Biochemist: The target is a DUF2384 domain-containing protein from Parashewanella spongiae, and the binder is a nanobody, numbered sequentially rather than by an antibody scheme.

Target: MNLPEANNNESIVGFKAAIKLLSSWDCEEKQIKNILNLDELSFKKFKMSPENALLNNEQLLRVSYLLNIHSALRTVFENPDNVVGFMSMKNNNEFFNGHAPIEILETGKLEDFKNVVDQIDRLILV

Starting nanobody: DVQLQASGGGSVQAGGSLRLSCVASQNGIYGYLFGWYRQVPGSQRERVALIYYDITDYAGSVEGRFTISRDNAKNSIYLQMNNLKPEDSAVYYCRASSLREYWGQGTQVTVSS

Here is the predicted structure of the unmutated complex.
């Protein structure tokens, strides 16, 4: 597929997957909007009618990071409750510096997504 | 890198059924968005079905006839194709995506009238 913009085929399942993941990580709606870079109107519209969800390429990349984070954590944690605990609880590791991983994603900066993925990937490699 | 191996294609008469399988080479189908796509020579690949955990999505042309599913213990994604029609004939590819995407080699499905 050589489309330069968002791909409708993946927006619907991507949006639903992101909502499911972020809700399972105890995110509130404000956090979800910030993480996905969705304005209030789009968020409410897509929640009411997910079959009409349309994410741009940056937003789909954010979903891809979330999927990657989840995949990596499930490699480390067999119990899904430990995945939730990791994402939602304060972490004194040097990188997280007393913040929960989800708080770092909430900044909405793609660099922060990459950095969280990199930190989690180090858990797999050790 | 994830390597995907698709299988289960074959020839069947219209109205028949086939079950496609896609086996991932690593313990890692958790967190991937999986899909089945199909391609007829000279056309673009088209989405058939997507799955992420229990969330599924189907192309309108196959809804109600095809079912995508997964078995985490076997690192496998399946496509159950029922009530097959000649227009379902194509090479079927499985795809896994997160930050990167990976494609299987494809498996031929041929449906005769």
């Amino acid at each position: 597929m050589n489309l330069p913009e968002a791909n409708n085929n993946e927006s619907i399942v991507g949006f639903k997957a992101a909502i499911k993941l972020l809700s399972s990580w105890d995110c509130e709606e404000k956090q979800i909007k910030n993480i996905l870079n969705l304005d209030e109107l789009s968020f409410k519209k897509f929640k009411m009618s997910p079959e009409n969800a349309l994410l741009n390429n940056e937003q789909l990349l954010r979903v891809s990071y979330l999927l990657n984070i989840h995949s990596a954590l499930r490699t480390v944690f067999e119990n899904p409750d430990n995945v939730v605990g990791f994402m939602s609880m304060k972490n004194n590791n040097e990188f997280f510096n007393g913040h929960a991983p989800i708080e770092i994603l909430e900044t909405g900066k793609l660099e922060d997504f990459k950095n969280v993925v990199d930190q989690i990937d180090r858990l797999i490699l050790v | 890198d994830v390597q995907l191996q698709a299988s289960g294609g074959g020839s069947v008469q219209a109205g028949g059924s086939l079950r496609l399988s896609c086996v991932a080479s690593q313990n890692g189908i958790y967190g991937y968005l999986f899909g089945w796509y199909r391609q007829v020579p000279g056309s673009q690949r088209e989405r058939v079905a997507l799955i992420y955990y229990d969330i599924t999505d189907y192309a309108g042309s196959v809804e109600g006839r095809f079912t995508i599913s997964r078995d985490n213990a076997k690192n496998s994604i399946y496509l159950q194709m029922n009530n097959l029609k000649p227009e379902d004939s194509a090479v079927y590819y499985c795809r896994a995506s997160s930050l990167r995407e990976y494609w299987g080699q494809g498996t031929q499905v041929t449906v005769s009238s």

How does it sit?

Structural biologist: Against a helical face of the target. All the structures and outcomes we discuss are computed, and none is measured. The binder's Leu33, Leu50, Tyr52 and Ile55 cover a patch formed by the target's Val13, Ala17 and Leu67. Around it, the binder's Asp54 and Arg95 form salt bridges with the target's Lys20 and Glu10, while CDR3 lies along the target's Ser64 and Asn68.

Biochemist: The first step changes the binder's leucine 33 to isoleucine. This CDR1 leucine rests on the target's Val13.

Structural biologist: Predicted binding is stronger, so this becomes the current lead. Ile33 keeps Val13 and also reaches the target's Leu67. Its different branching probably fits the hydrophobic patch better, although hydrogen bonds to the target's Asn9 and His70 are lost.

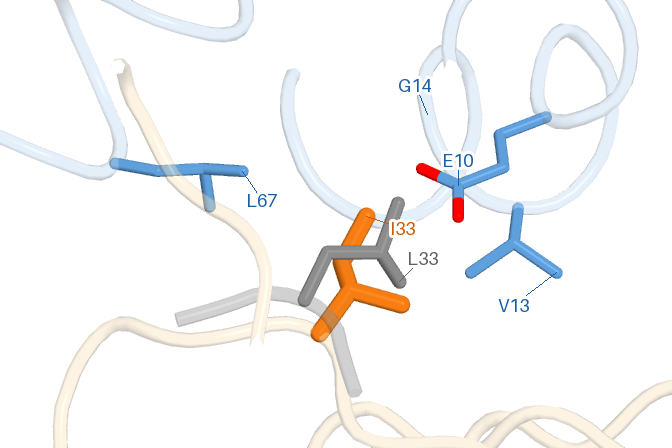
Leucine 33 to isoleucine near the target's Glu10, Val13 and Leu67, with the old side chain gray, the new one orange and target residues blue. The close-ups each come from a single predicted structure, whose polar contacts are dashed; the discussion ignores those that don't recur across predictions.

Biochemist: What about glycine 31 to tyrosine? That CDR1 glycine only grazes the target's Leu67, His70 and Ser71.

Structural biologist: It is predicted to be tolerated, without gain, so the current lead stands. Tyr31 lies against the target's Ser71 and Arg74, but the binder's Tyr32 and Tyr30 give up those same partners, which suggests an even trade.

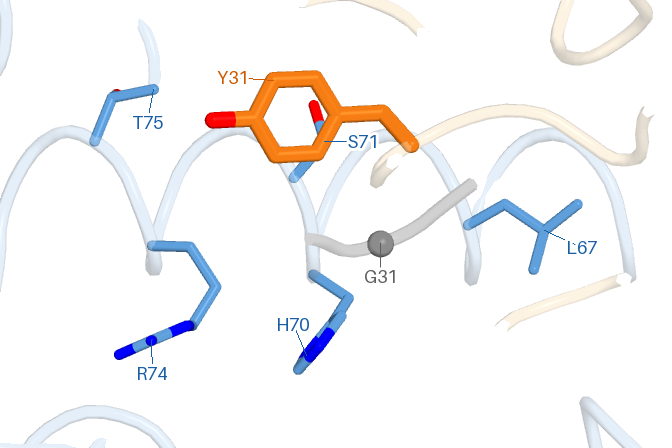
Glycine 31 to tyrosine, with the target's His70, Ser71 and Arg74.

Biochemist: In CDR2, aspartate 54 to tryptophan? The aspartate pairs with the target's Lys20.

Structural biologist: The calculation strongly disfavors it and finds no reliable binding arrangement. A bulky, neutral indole cannot form that salt bridge and may not fit there.

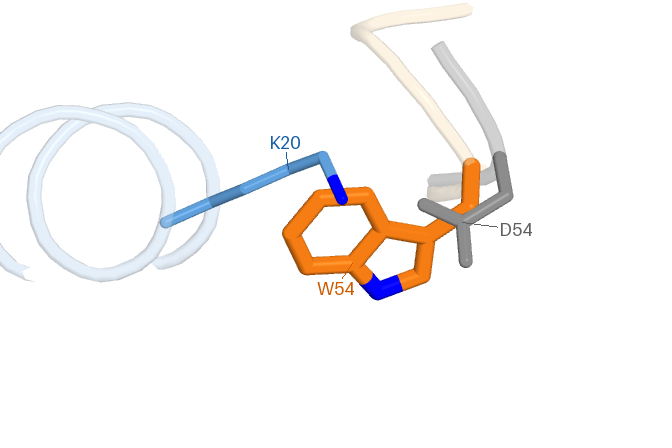
Aspartate 54 to tryptophan, laid onto the earlier pose beside the target's Lys20.

Biochemist: Next door, isoleucine 55 leans against the target's Lys16 and Lys20. What does isoleucine 55 to threonine do?

Structural biologist: That variant is expected to be a much weaker binder. Thr55 retains only Lys16, and the binder's Tyr52 also loses Lys20. Lysines have long hydrocarbon stems, which a smaller, more polar residue probably covers poorly.

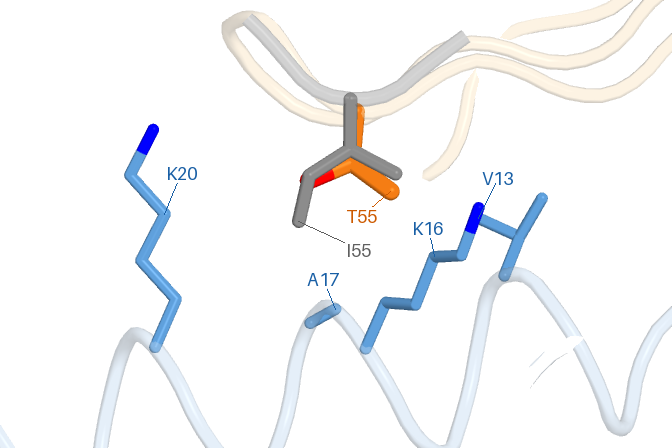
Isoleucine 55 to threonine, with the target's Lys16 and Lys20.

Biochemist: And isoleucine 55 to glutamate, beside those same lysines?

Structural biologist: Predicted binding is weaker, so isoleucine stays. Glu55 forms a salt bridge with the target's Lys20 and touches Lys16 and Ala17, but the pose shifts and the binder's Ile33 leaves Leu67. A charge pair apparently does not make up for hydrophobic packing here.

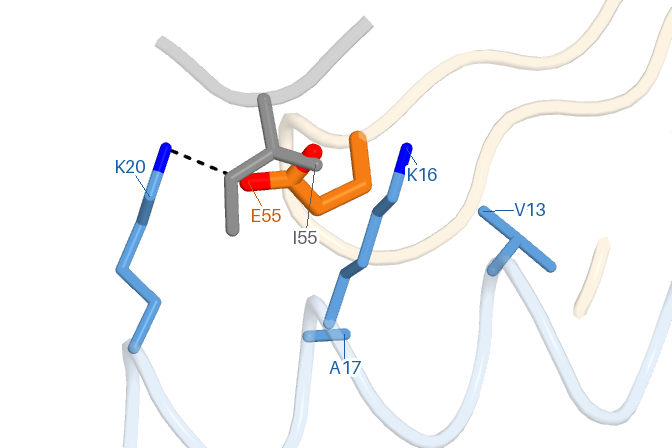
Isoleucine 55 to glutamate among the target's Lys16, Ala17 and Lys20.

Biochemist: Then tyrosine 52 to arginine? This CDR2 ring contacts the target's Ala17, Lys20 and Leu67.

Structural biologist: It is predicted to be severely damaging, and no convincing complex emerges. The likely trouble is a positive charge in a largely nonpolar site, close to a lysine.

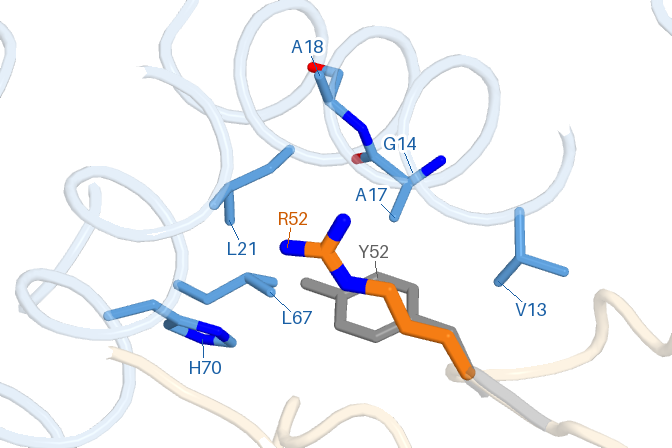
Tyrosine 52 to arginine, laid onto the earlier pose near the target's Val13, Ala17 and Leu67.

Biochemist: In CDR3, serine 97 only brushes the target's Glu10 and Leu67. How does serine 97 to glycine fare?

Structural biologist: The calculation disfavors it. Gly97 keeps a faint contact with Leu67, while the binder's Tyr52 and Ile55 both lose Lys20. The local contacts explain little, though glycine may loosen the loop.

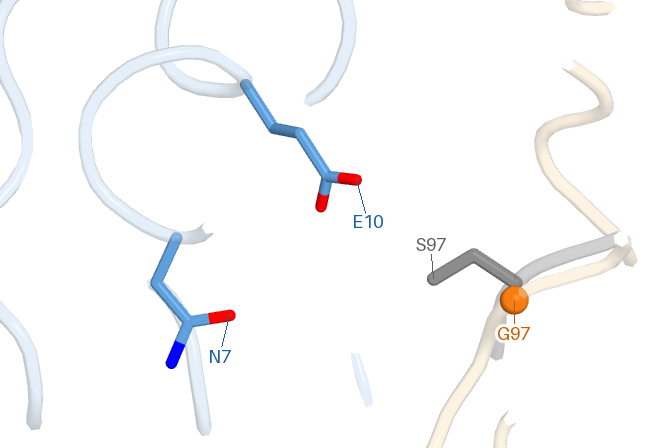
Serine 97 to glycine, with the target's Asn7 and Glu10.

Biochemist: And serine 98 to arginine? The serine's backbone hydrogen-bonds to the target's Ser64, and it touches Leu67 and Asn68.

Structural biologist: We expect a stronger binder, and it takes over as the current lead. Arg98 preserves those contacts and adds hydrogen bonds to the target's Asn68 and Ser71. Its length and hydrogen-bond donors seem to suit this polar stretch of helix.

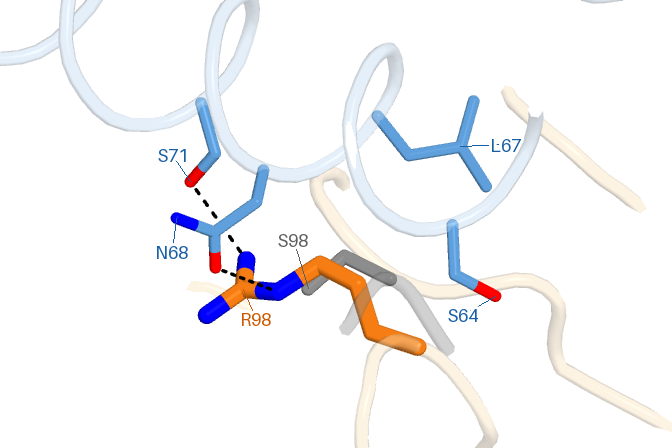
Serine 98 to arginine alongside the target's Ser64, Leu67, Asn68 and Ser71.

Biochemist: Now a combination: glycine 31 to serine, phenylalanine 34 to methionine and tyrosine 53 to glycine. Gly31 skims the target's Leu67 and Ser71, Phe34 has no steady partner, and Tyr53 rests against the target's His70.

Structural biologist: Together they are predicted to be advantageous, and all join the current lead. The pose shifts. Ser31 touches the target's Ser64 and hydrogen-bonds to Asn68, Met34 still has no steady partner, and Gly53 just grazes Leu67. The binder's Tyr30 settles against Leu67 and Ser71, while Ile33 leaves Leu67. Removing a ring may allow this reseating, but no single mutation can take the credit.

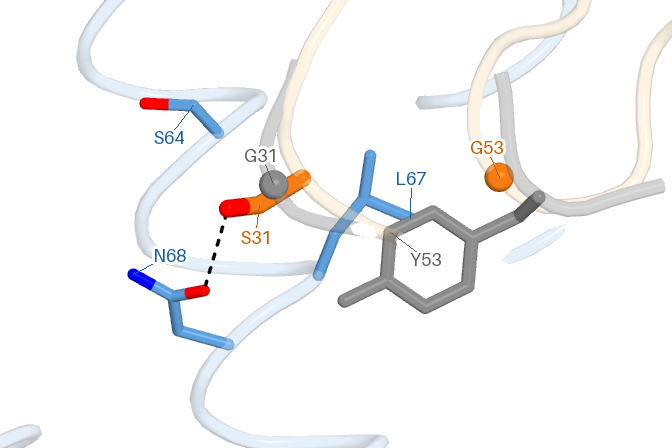
Glycine 31 to serine and tyrosine 53 to glycine near the target's Ser64, Leu67 and Asn68, with the old binder laid onto the new pose.

Biochemist: Ile33 now sits against the target's Glu10 and Val13. What happens with isoleucine 33 to asparagine?

Structural biologist: Predicted binding is far weaker. Asn33 hardly reaches either residue, and the binder's Tyr52 loses a hydrogen bond to the target's Ser64 backbone. A polar amide is probably a poor partner for valine.

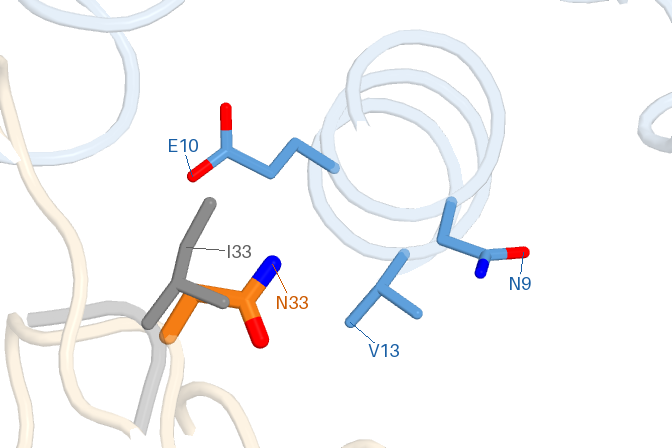
Isoleucine 33 to asparagine, with the target's Asn9, Glu10 and Val13.

Biochemist: Suppose isoleucine 33 to asparagine comes with tyrosine 30 to leucine and arginine 95 to tyrosine. In the current lead, Tyr30 covers the target's Leu67 and Ser71, and Arg95 in CDR3 pairs with Glu10.

Structural biologist: That set is heavily disfavored by the calculation, which cannot place the binder with confidence. Asn33 alone is already predicted to be very damaging, so this says little about the other mutations.

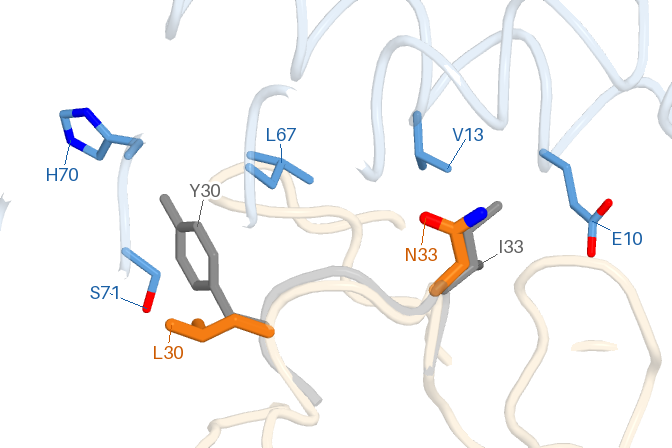
Isoleucine 33 to asparagine and tyrosine 30 to leucine, laid onto the earlier pose near the target's Val13, Leu67 and Ser71.

Biochemist: What about tyrosine 52 to isoleucine? The ring now nestles among the target's Val13, Gly14, Ala17, Val63 and Leu67, and hydrogen-bonds to the backbone of Leu60 and Ser64.

Structural biologist: Predicted binding is about the same, and the current lead remains. Ile52 touches only Val13 and Leu67, while the binder's Arg98 gains a hydrogen bond to Ser64. Nonpolar character seems to matter more in this pocket than the tyrosine's hydrogen bonds.

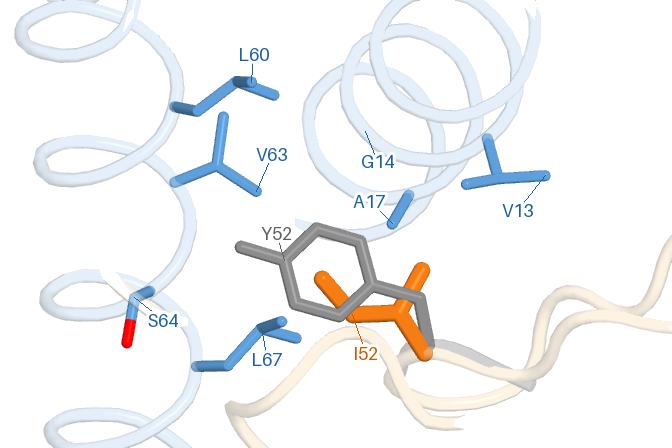
Tyrosine 52 to isoleucine amid the target's Val13, Ala17, Val63 and Leu67.

Biochemist: And aspartate 54 to leucine? In this pose the aspartate lies against the target's Lys20 without a steady salt bridge.

Structural biologist: A much weaker binder is expected. Leu54 still touches Lys20, so the contacts do not explain it. Since tryptophan also fares badly, a small acidic residue may be important near that positive charge.

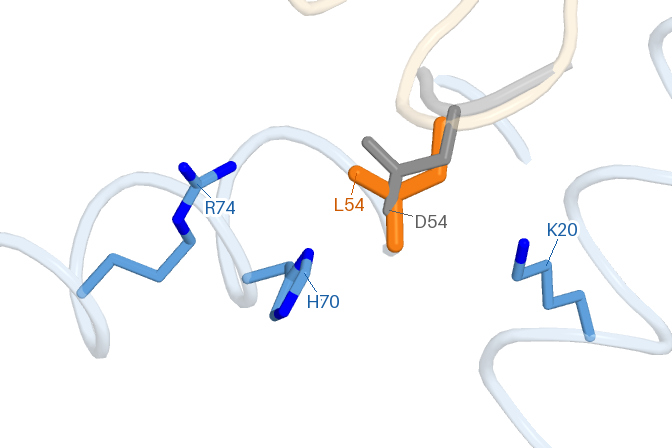
Aspartate 54 to leucine, with the target's Lys20, His70 and Arg74.

Biochemist: Another step combines tyrosine 30 to leucine, serine 31 to alanine and arginine 95 to tyrosine. The old residues engage the target's Leu67 and Ser71, Ser64 and Asn68, and Glu10, respectively.

Structural biologist: The combination is predicted to be highly damaging. The pose moves, Leu30 scarcely meets Ser71, and Ala31 touches Asn68 without a hydrogen bond. Tyr95 hydrogen-bonds to Glu10 in place of the salt bridge. The binder's Tyr52 also loses Val13 and Gly14, so poorer seating may be responsible, but the mutations cannot be separated.

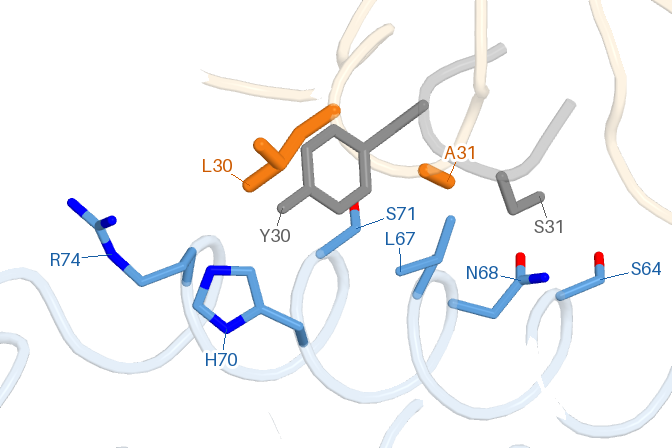
Serine 31 to alanine and tyrosine 30 to leucine near the target's Ser64, Leu67, Asn68 and Ser71.

Biochemist: What of tyrosine 30 to serine alone, where the ring meets the target's Leu67 and Ser71?

Structural biologist: It is predicted to be tolerated but no better, so tyrosine stays. The binder shifts, Ser30 hydrogen-bonds to the target's Arg74, and Ile33 regains Leu67, while Ser31 loses Ser64 and Asn68. The gains and losses appear to cancel.

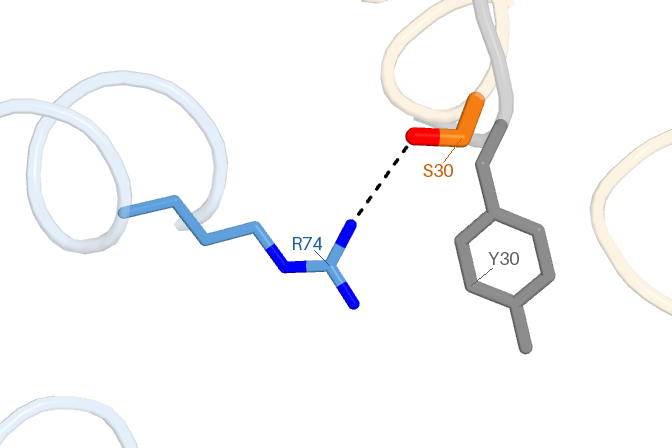
Tyrosine 30 to serine beside the target's Arg74, with the old binder laid onto the new pose.

Biochemist: Then tyrosine 52 to phenylalanine, in the pocket where the tyrosine hydrogen-bonds to the target's Leu60 and Ser64 backbone?

Structural biologist: The calculation favors it, making it the current lead. Phe52 loses those bonds but keeps the target's Val13, Gly14, Ala17, Val63 and Leu67. The binder's Arg98 regains its hydrogen bond to Asn68, and Leu99 reaches Leu61. Plausibly, phenylalanine fills the pocket better than isoleucine while avoiding the cost of burying a hydroxyl.

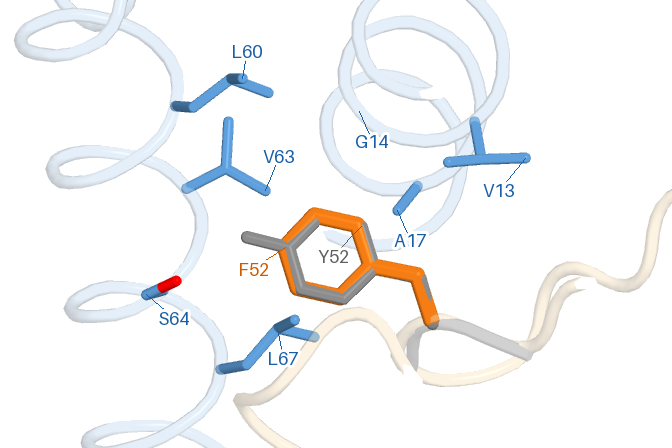
Tyrosine 52 to phenylalanine among the target's Val13, Gly14, Ala17, Val63 and Leu67.

Biochemist: How about serine 31 to lysine? The serine sits against the target's Ser64, bonding to it through its backbone, and also hydrogen-bonds to Asn68.

Structural biologist: Predicted binding is much weaker, with no dependable pose. Tyrosine is tolerated here in the earlier arrangement, so size alone may not explain it. The site may have tightened since, or the charge may clash with the binder's Arg98.

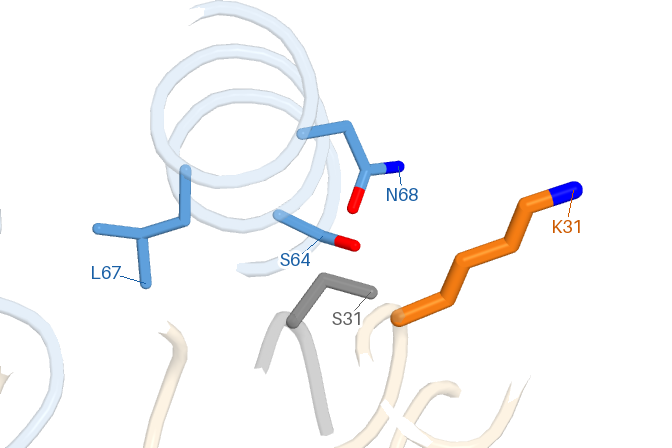
Serine 31 to lysine, laid over the target's Ser64, Leu67 and Asn68.

Biochemist: And arginine 95 to glutamine, at the salt bridge with the target's Glu10?

Structural biologist: Predicted binding hardly changes, and the current lead keeps arginine. Gln95 makes only slight contact with Glu10, and the binder's Glu101 ends up near that like charge. The salt bridge appears dispensable.

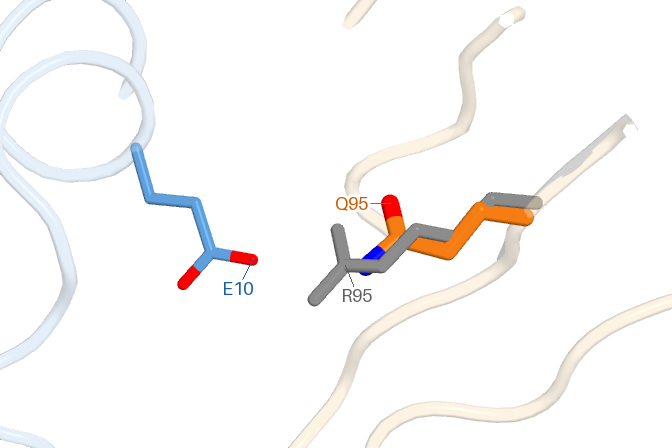
Arginine 95 to glutamine beside the target's Glu10.

Biochemist: Which design comes out best overall?

Structural biologist: The one carrying Ser31, Ile33, Met34, Phe52, Gly53 and Arg98. It is expected to be a far stronger binder than the start, and its interface is predicted with confidence.

Final nanobody: DVQLQASGGGSVQAGGSLRLSCVASQNGIYSYIMGWYRQVPGSQRERVALIFGDITDYAGSVEGRFTISRDNAKNSIYLQMNNLKPEDSAVYYCRASRLREYWGQGTQVTVSS

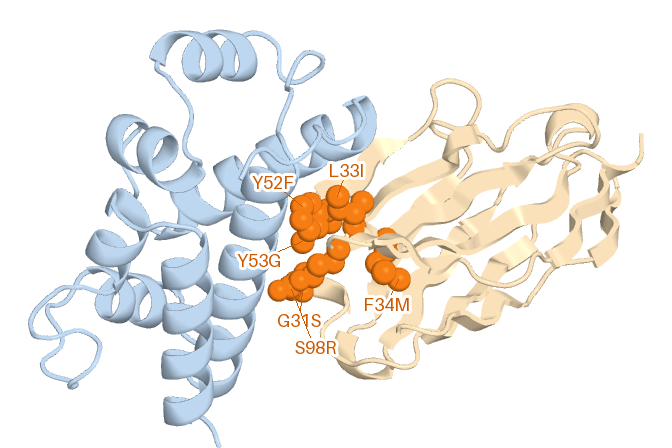
The whole final complex, with the target pale blue, the binder pale orange and side chains that differ from the start as orange spheres.

Biochemist: So what does this target want from a binder?

Structural biologist: The predictions favor a hydrophobic center with a polar rim. At binder position 52, phenylalanine does best among the residues tried, filling the pocket between the target's Val13, Ala17, Val63 and Leu67. Isoleucine is favored at 33, against Val13, and at 55, along the stems of Lys16 and Lys20.

On the rim, they favor aspartate at 54 near the target's Lys20, arginine at 98 reaching Asn68, and serine over glycine at 97. Serine at 31 fits against Ser64 and Asn68, though its benefit is seen only together with Met34 and Gly53. Positions 30 and 95 are more forgiving, accepting serine and glutamine respectively.

The calculations argue against arginine at 52, polar replacements at 33 or 55, larger hydrophobic residues at 54 and lysine at 31. They do not favor trading hydrophobic coverage for an extra salt bridge.